The surface this binder covered on its target, a DUF4258 domain-containing protein from Actinomycetes, comprised a short strand, the loop after it and neighbouring helical faces. It offered tyrosines, leucines and a phenylalanine, some accessible backbone, and a few charged side chains.

Target sequence: MVMDSYLFVEKTYENLATSGIPPLAVTDVLYSTPTVRRHFGSSLQVAGQDRDGAWLAVALVEDDDDDTYTVTGARHLDDDEIDAITRIIEKEER

Starting minibinder, 87 residues: SSEKEELLKSRKKKFLKAVQSVNPAFIKDALKEIKRDGIDLDEVFEDEKIVRQAKFLVIHAGEDEEYRPYVEIFRKQLEKVKKKRNQ

This is the structural model for those sequences.
């Protein structure tokens, strides 16, 4: 199994500060289970919970190296998004 | 000799990736390996990429308890780097 590498660059930190999301919360989501992961070309989005239970969507872009992703930002999910993600997770766990 | 140089490169690479990931457990493990192998942190922090990433972590996560022991180490090292460069 190949493990993904996640990179935080200066712009990542700036975007997280704008969103009011601490870097630790993003790391929690990226390295936790369950998550919902969706690829759109070189873009990856990961939805999951931090250690306080907050639902986040993390946006990433794949670097030239395989399985290396730069975090571009994160945001809180709204209630409709949380409902949709939770249903996906519950189906996969059944 | 060449084995020591390769070990230093390997530990710097792992440490940089750990800091870039902002993962506290990875940072802890990378620092433990550096200490276990007798590598001087002053030498590790000669790397400009490491210095830049450590600064970002201190600035943006420095008040978070999960990073406290590592941020204290980073602040000390960054002060040494600043003094050397301001000679």
């Amino acid at each position: 199994m190949v493990m993904d590498s996640y990179l935080f660059v200066e712009k990542t930190y700036e975007n997280l500060a704008t969103s009011g999301i601490p870097p630790l919360a993003v790391t929690d989501v990226l390295y936790s289970t369950p998550t919902v992961r969706r690829h759109f070309g070189s873009s990856l989005q990961v939805a999951g919970q931090d250690r306080d239970g907050a639902w986040l969507a993390v946006a990433l872009v794949e670097d030239d190296d395989d399985d290396t992703y730069t975090v571009t930002g994160a945001r809180h999910l709204d209630d409709d998004e949380i409902d949709a993600i939770t249903r996906i997770i519950e189906k996969e766990e059944r | 000799s060449s084995e020591k140089e390769e070990l230093l490169k390997s530990r710097k690479k792992k440490f940089l990736k750990a800091v870039q990931s902002v993962n506290p457990a990875f940072i802890k493990d990378a620092l433990k390996e550096i200490k276990r192998d007798g590598i001087d942190l002053d030498e590790v922090f000669e790397d400009e990429k490491i210095v830049r990433q450590a600064k970002f972590l201190v600035i943006h996560a420095g008040e978070d308890e999960e990073y406290r022991p590592y941020v204290e180490i980073f602040r000390k090292q960054l002060e040494k780097v600043k003094k050397k460069r301001n000679q």

All structures and binding effects here were model predictions, so experiments might show something different.

The binder began with two contact regions. Its residues 20 to 26 ran from the end of helix 1 through a loop into helix 2, making hydrogen bonds to the target's Phe8 and Thr27. Its helices 4 and 5 covered the target's Glu10, Tyr13, Leu24 and Arg51. Each mutant was made from the incumbent, meaning the best design so far. Below, edited residues belong to the binder, and the partners they touched belong to the target.

The first mutant combined Asn23→Lys, Phe56→Met, His60→Met and Tyr67→Phe. Asn23 had rested against Thr27 and Tyr31, Phe56 against Glu10 and Tyr13, His60 against Tyr13, and Tyr67 against Leu24. Predicted target engagement was reduced relative to the starting design. The mutant could not be placed reliably on the target, though removing both rings around Tyr13 was a plausible cost.

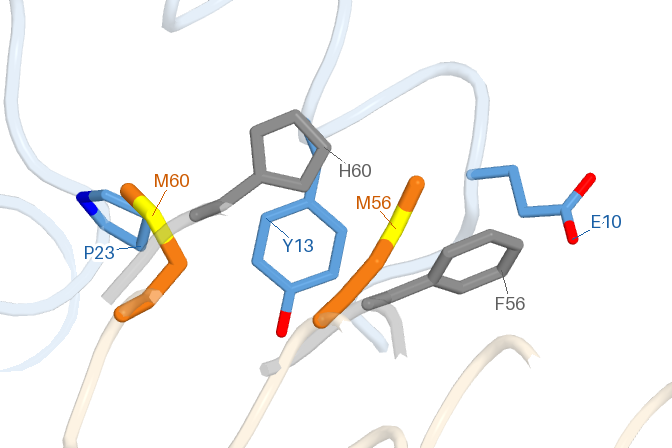
His60→Met and Phe56→Met are shown with old side chains in gray, new ones in orange, and the target's Glu10, Tyr13 and Pro23 in blue. Each close-up shows one of several predicted models, with close polar atoms joined by dashes; a bond that most other predictions lack is treated as absent in the text.

Next came Val22→Leu, Asn23→Leu, Leu57→Asp and His60→Glu. Val22 had touched Phe8 and Tyr13 and hydrogen-bonded through its backbone to Thr27. Asn23 had met Thr27 and Tyr31, while His60 and, faintly, Leu57 had met Tyr13. With these edits, the binder was expected to grip far more loosely than the incumbent. No dependable complex emerged, perhaps because two new carboxylates near an aromatic patch were costly to strip of water.

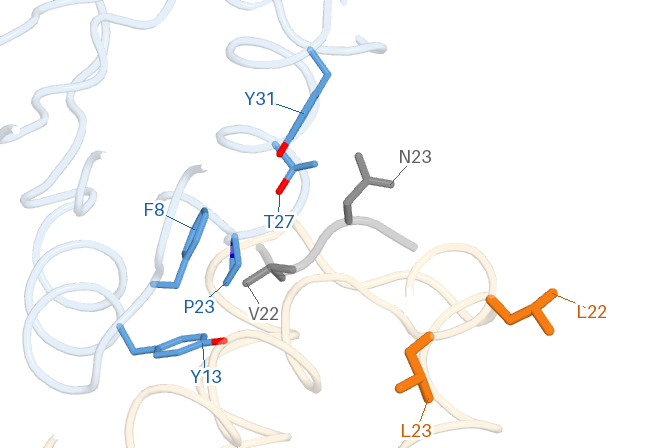
Val22→Leu and Asn23→Leu are overlaid on the incumbent's pose beside target Phe8, Tyr13, Thr27 and Tyr31.

Ser21→Ile was paired with Lys49→Glu. Ser21 had made a backbone hydrogen bond to Thr27, whereas Lys49 had no lasting partner. The pair produced much weaker predicted binding, with no clear binding mode. A bulky, branched side chain may have fitted poorly at the end of helix 1, but the charge reversal could also have contributed.

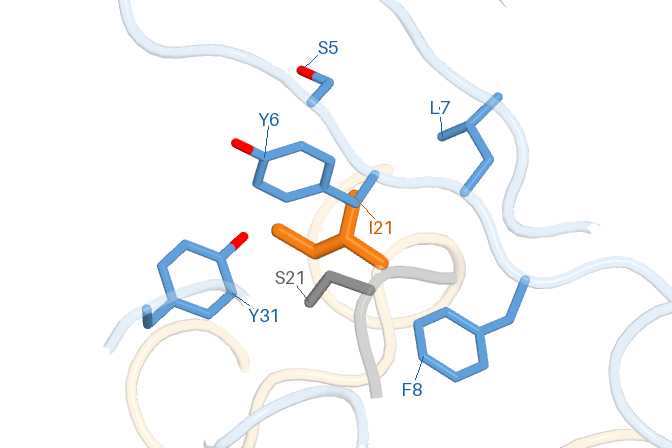
Ser21→Ile is shown with target Tyr6, Leu7, Phe8 and Tyr31.

Another mutant carried Ser21→Thr, Val22→Met, Asn23→Tyr and Tyr67→Asn. The first three positions had collectively engaged Phe8, Tyr13, Thr27 and Tyr31, and Tyr67 had covered Leu24. Modelled engagement fell far below the incumbent's. The new contacts were uncertain, though enlarging three consecutive residues could have crowded the loop while asparagine left Leu24 exposed.

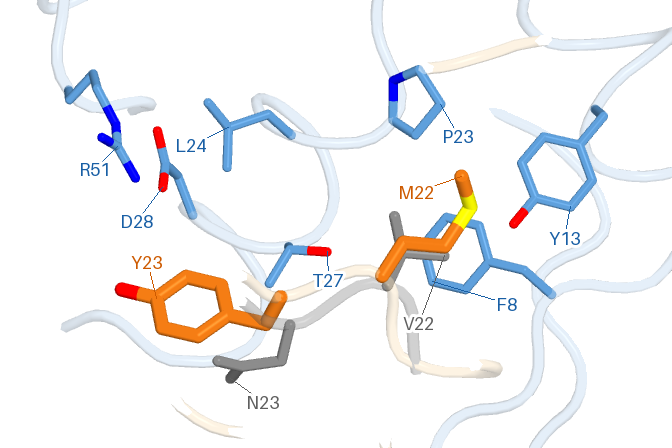
Val22→Met and Asn23→Tyr are overlaid on the incumbent's pose near target Phe8, Tyr13, Leu24 and Thr27.

Val19→Leu, Gln20→Lys, Asp64→Gly and Glu66→Ser followed. Val19 had grazed Tyr13 and Asp64 had grazed Leu24. Gln20 had lain against Leu7, its backbone bonded to that of Phe8, and Glu66 had touched Leu24 and formed a salt bridge with Arg51. Once edited, the binder was predicted to hold on far more loosely. Without a trustworthy structure, the loss could not be traced to any contact.

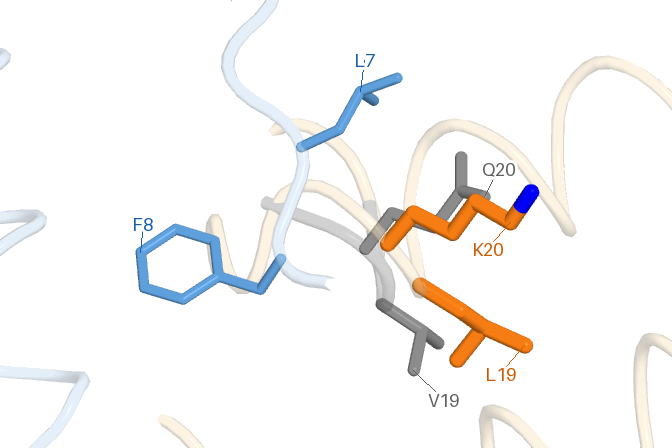
Gln20→Lys and Val19→Leu are shown with target Leu7 and Phe8.

The next set was Gln20→Phe, Asn23→Met, Glu66→Asp and Tyr67→Ala. Gln20 had met Leu7 and Phe8, Asn23 had met Thr27 and Tyr31, and the helix 5 pair had covered Leu24, with Glu66 also reaching Arg51. The result was much weaker computed binding and no settled placement. Shortening both helix 5 side chains may have uncovered Leu24.

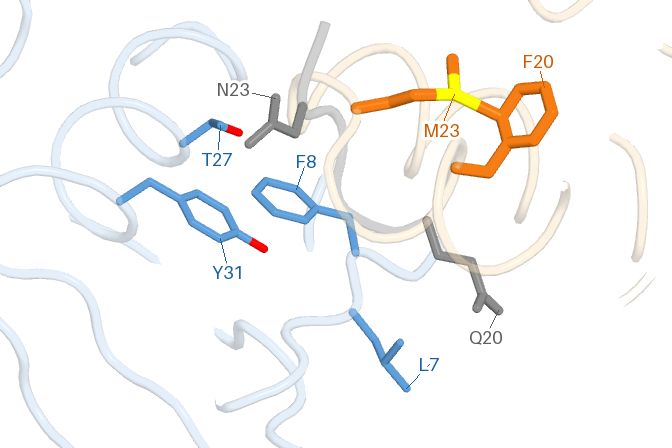
Gln20→Phe and Asn23→Met are overlaid on the incumbent's pose beside target Leu7, Phe8, Thr27 and Tyr31.

Gln20→Arg and His60→Arg replaced the glutamine beside Leu7 and Phe8 and the histidine against Tyr13. Their predicted effect was a large drop in engagement. The geometry remained unresolved, but long, charged side chains plausibly suited these mostly nonpolar partners poorly.

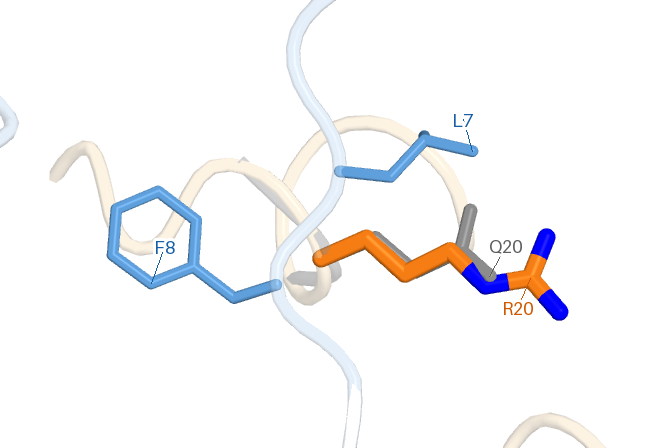
Gln20→Arg is overlaid on the incumbent's pose beside target Leu7 and Phe8.

Phe26→Met and Leu57→Ile changed a helix 2 ring that had leaned on Tyr31 and a helix 4 residue that had only brushed Tyr13. With both made, the binder was expected to grip far more tightly, and this mutant became the incumbent. Met26 kept the Tyr31 contact and Ile57 stayed marginal. The binder's Ser21 gained contact with Tyr31, while its Asn23 lost Thr27. Flexible methionine may have let this region settle around Tyr31, although neither edit was tested alone and such small contact changes hardly explained so large a gain.

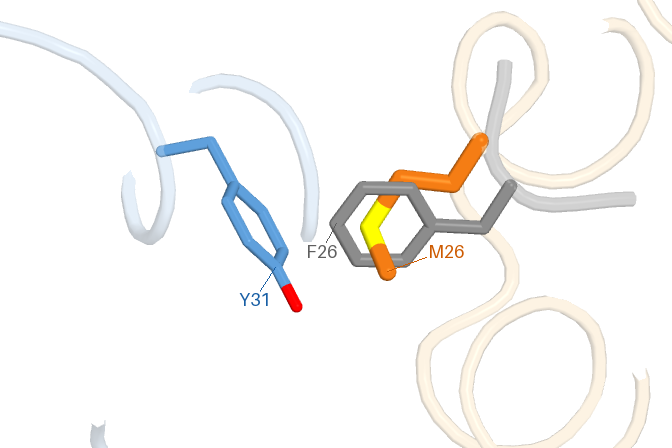
Phe26→Met is shown with target Tyr31.

On that background came Lys17→Pro and the reversion Ile57→Leu, at positions that had lightly touched Ser5 and Tyr13 respectively. They produced much weaker predicted binding, without a reliable complex. Proline lacks a backbone amide hydrogen and probably disrupted helix 1 just ahead of its contact residues, though the reversion's share was unknown.

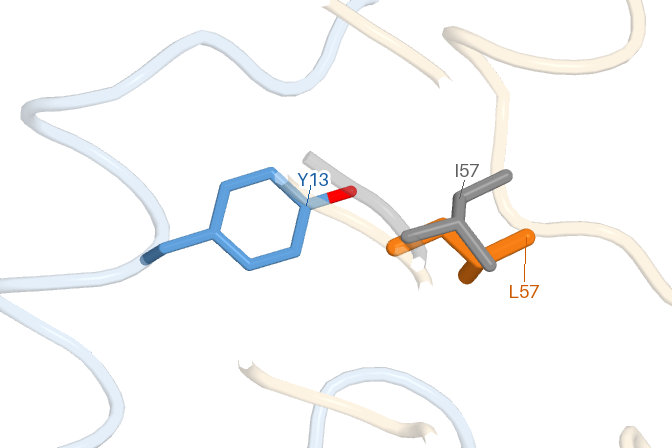
Ile57→Leu is shown with target Tyr13.

Met26→Lys and Tyr67→Leu altered the residues lying against Tyr31 and Leu24. Computed engagement was greatly reduced relative to the incumbent. Lys26 still touched Tyr31 and even hydrogen-bonded to it, but Leu67 scarcely reached Leu24. The binder's Ser21 lost Tyr31, while its Val22 gained a backbone bond to Thr27. The added hydrogen bonds apparently did not repay the lost packing.

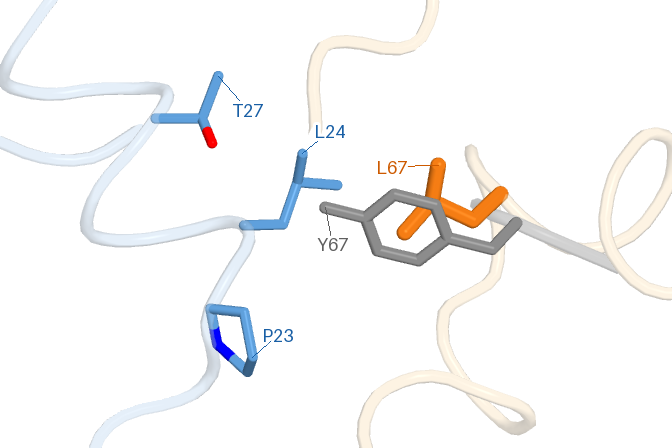
Tyr67→Leu is shown with target Pro23, Leu24 and Thr27.

Phe56→Tyr was then combined with Tyr67→Leu. In this incumbent, Phe56 had spanned Val9, Glu10 and Tyr13, and Tyr67 had covered Leu24. After the edits, the modelled grip was far looser. Tyr56 kept Glu10 and Tyr13 but not Val9, and Leu67 did contact Leu24. The binder's Val22 again bonded to Thr27, yet its Ser21 and Met26 lost Tyr31 and its Glu66 lost Leu24. This suggested a poorer fit across the interface, with either edit potentially responsible.

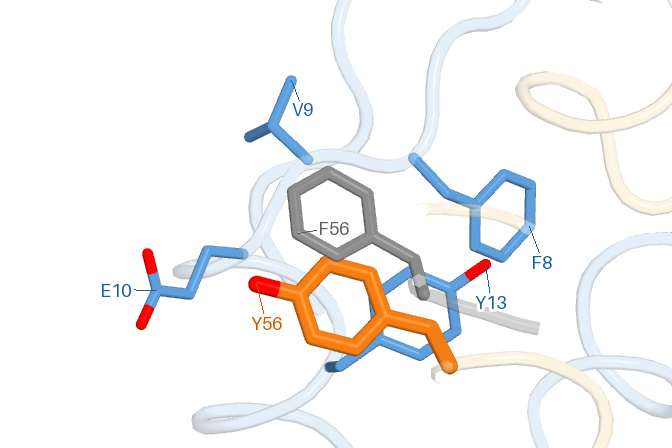
Phe56→Tyr is shown with target Phe8, Val9, Glu10 and Tyr13.

Ser21→Tyr and His60→Lys replaced a small residue engaging Thr27 and Tyr31 and a ring resting on Tyr13. What they produced was much weaker predicted binding. No convincing arrangement was found; tyrosine may have been too large for position 21, and lysine a poor substitute for a flat ring.

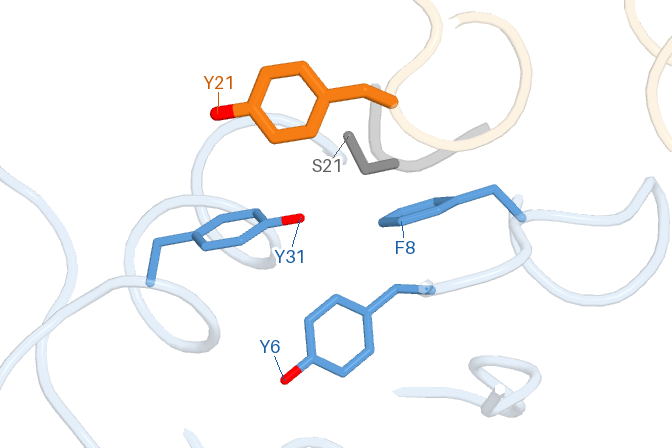
Ser21→Tyr is shown with target Tyr6, Phe8 and Tyr31.

Val22→Met, Asn23→Met, Met26→Val and Tyr67→Val came together. Val22 had contacted Phe8, Asn23 and Met26 had shared Tyr31, and Tyr67 had met Leu24. Predicted engagement dropped sharply, and the mutant's position was uncertain. The new valines, short and not especially favorable in helices, may have failed to reach Tyr31 and Leu24.

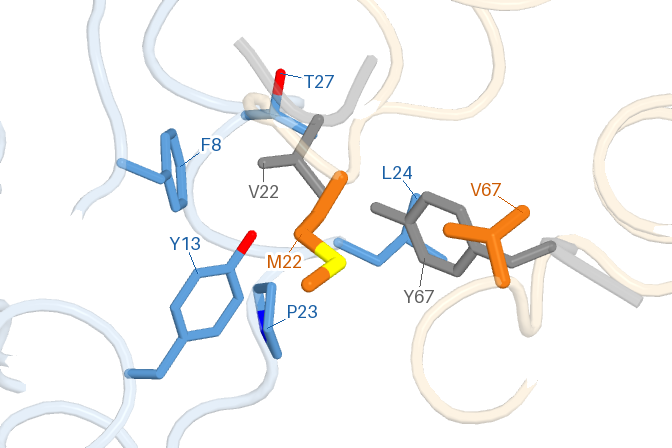
Val22→Met and Tyr67→Val are overlaid on the incumbent's pose near target Phe8, Tyr13 and Leu24.

The following mutant carried Ser21→Thr, Val22→Leu, Gln53→Met and Glu66→Lys. Ser21 had engaged Thr27 and Tyr31, Val22 had touched Phe8, Gln53 had skimmed Leu7 and Phe8, and Glu66 had met Leu24 and paired with Arg51. So edited, the binder was predicted to grip more tightly, and all four edits were carried forward.

The binder shifted on the target. Leu22 now nestled among Phe8, Tyr13, Pro23, Leu24 and Thr27, Thr21 made a backbone hydrogen bond to Tyr31, and Met53 lay against Val9 and Glu10. The binder's Lys17 reached the target's Leu7 and formed a salt bridge with the target's Asp65, while the binder's Arg52 paired with Glu10. Against that, Lys66 put a like charge near Arg51, and the binder's Pro24 and Met26 lost their contacts. Fuller hydrophobic packing and the new salt bridges probably outweighed these costs. Both Thr21 and Leu22 had appeared in earlier losing mutants, so those losses had not ruled them out.

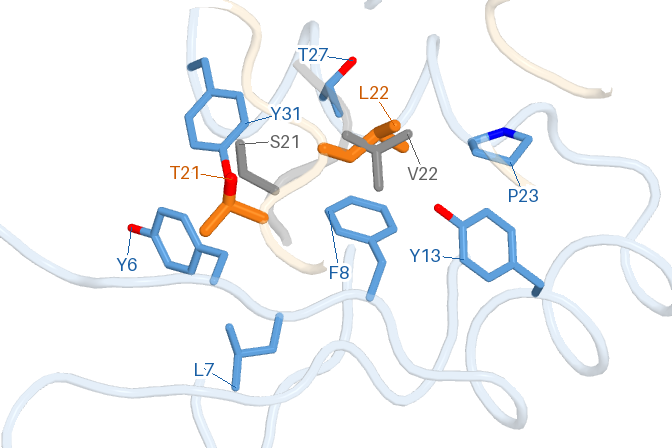
Val22→Leu and Ser21→Thr are shown with target Phe8, Tyr13, Pro23, Thr27 and Tyr31.

Phe56→Leu and Ala61→Phe changed helix 4 residues that had rested on Glu10 and Tyr13, and on Leu24, respectively. Modelled engagement was reduced relative to the new incumbent. Leu56 kept both partners, the binder's Arg52 added packing against Glu10, and Phe61 spread over Tyr13, Pro23, Leu24 and Thr27. However, the binder's Leu22 lost Tyr13, Pro23 and Leu24. The new ring seemed to compete for a surface that was already occupied.

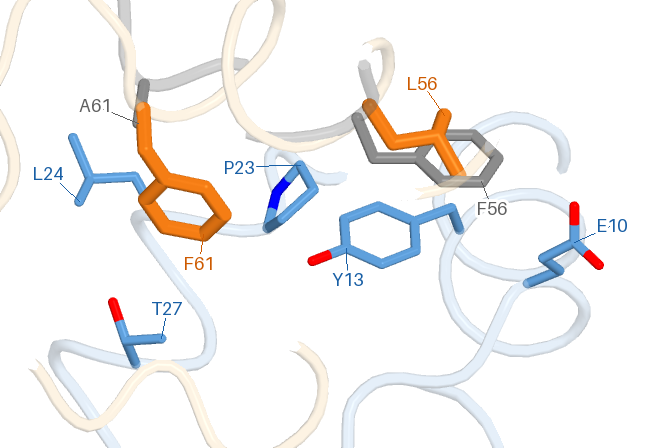
Ala61→Phe and Phe56→Leu are shown with target Glu10, Tyr13, Pro23, Leu24 and Thr27.

Gln20→Glu and Leu22→Met edited the glutamine beside Leu7 and Phe8 and the leucine in the patch between Phe8 and Thr27. Once they were made, the expected grip was far looser, with no well-defined complex. Methionine may have filled that patch less snugly than branched leucine, or the new charge may have been unwelcome beside Leu7.

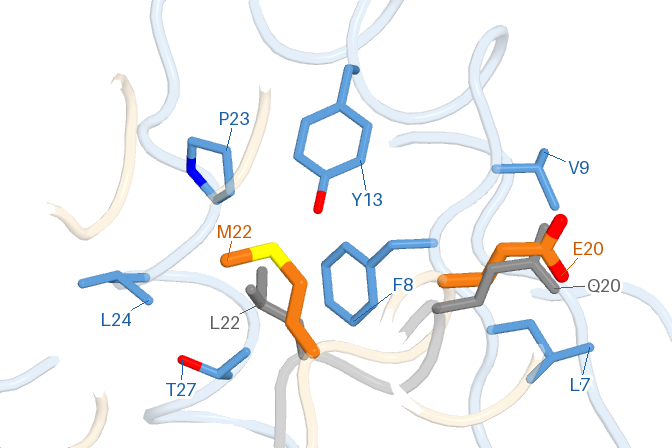
Leu22→Met and Gln20→Glu are overlaid on the incumbent's pose near target Leu7, Phe8, Tyr13 and Thr27.

Thr21→Phe, Met53→Lys, Phe56→Lys and Tyr67→Ser were tried together. Thr21 had bonded to Tyr31, Met53 and Phe56 had between them covered Val9, Glu10 and Tyr13, and Tyr67 had covered Leu24. The combination gave much weaker computed binding and no credible placement. Any attraction between the lysines and Glu10 was presumably too little to replace nonpolar packing.

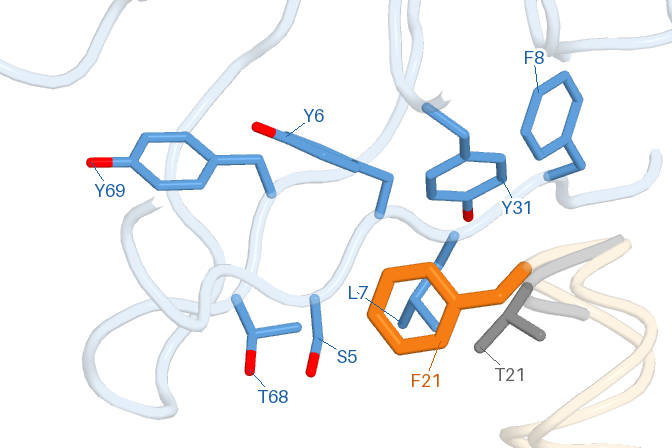
Thr21→Phe is overlaid on the incumbent's pose near target Tyr6, Phe8 and Tyr31.

Met53→Tyr and Ile57→Leu changed the residue against Val9 and Glu10 and the one just brushing Tyr13. Predicted engagement improved on the incumbent's, and both edits were kept. Tyr53 lay against Val9 and Tyr13 and hydrogen-bonded to the backbone of Glu10, while Leu57 made no persistent contact. The binder's Lys17 lost its salt bridge, its Gln20 lost Leu7 and its Leu22 lost Pro23. Tyrosine's combination of a ring and a hydrogen bond was the likelier source of the gain, although it was not isolated.

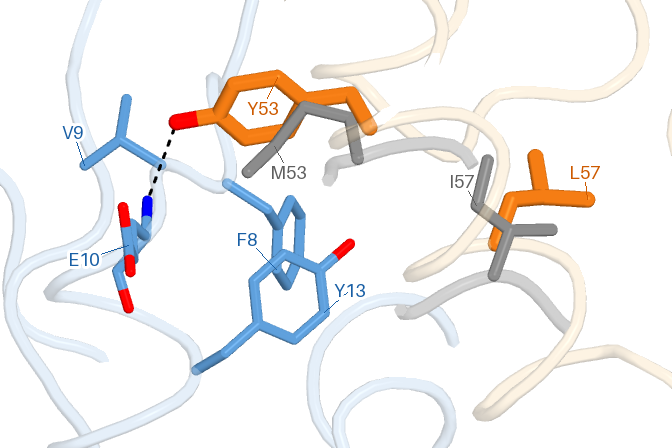
Met53→Tyr and Ile57→Leu are shown with target Phe8, Val9, Glu10 and Tyr13.

That mutant was the best overall, with a confidently modelled interface and far better predicted binding than the start. It carried Ser21→Thr, Val22→Leu, Phe26→Met, Gln53→Tyr and Glu66→Lys, position 57 having returned to leucine.

Final sequence: SSEKEELLKSRKKKFLKAVQTLNPAMIKDALKEIKRDGIDLDEVFEDEKIVRYAKFLVIHAGEDEKYRPYVEIFRKQLEKVKKKRNQ

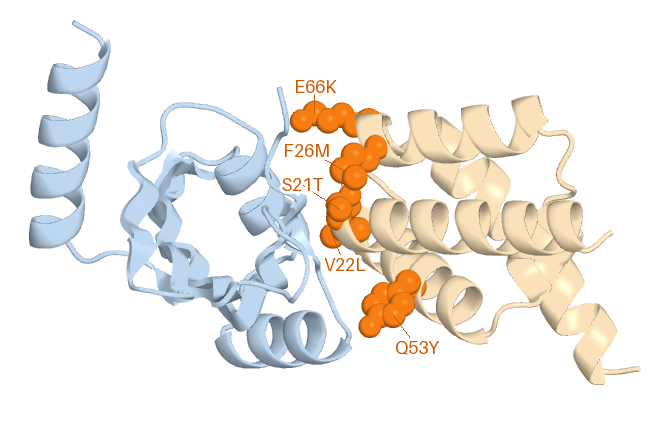
The whole final complex is shown with the target in pale blue, the binder in pale orange, and side chains that differ from the start as orange spheres.

For this target, the predictions favored close nonpolar coverage of Phe8, Tyr13 and Leu24, bordered by polar contacts. On the binder, that meant leucine at 22 against Phe8, Tyr13 and Thr27, rings at 53, 56 and 60 around Tyr13, and a small alanine at 61 with tyrosine at 67 over Leu24. The binder's Gln20 and compact Thr21 supplied backbone hydrogen bonds to Phe8 and Tyr31, flanked by its Lys17 on Leu7 and its Asn23 on Tyr31. Its Arg52 and Asp64 complemented the target's Glu10 and Arg51, while the original salt bridge from position 66 proved dispensable. Methionine at 26 accompanied a large predicted gain but ended outside the interface.

The predictions disfavored mutants with proline in helix 1, bulky residues at 21 or 61, methionine at 22, charged replacements at 20, 56 or 60, or any tested substitute for the binder's Asn23 or Tyr67. Because every mutant carried several edits, these preferences described combinations more securely than single residues.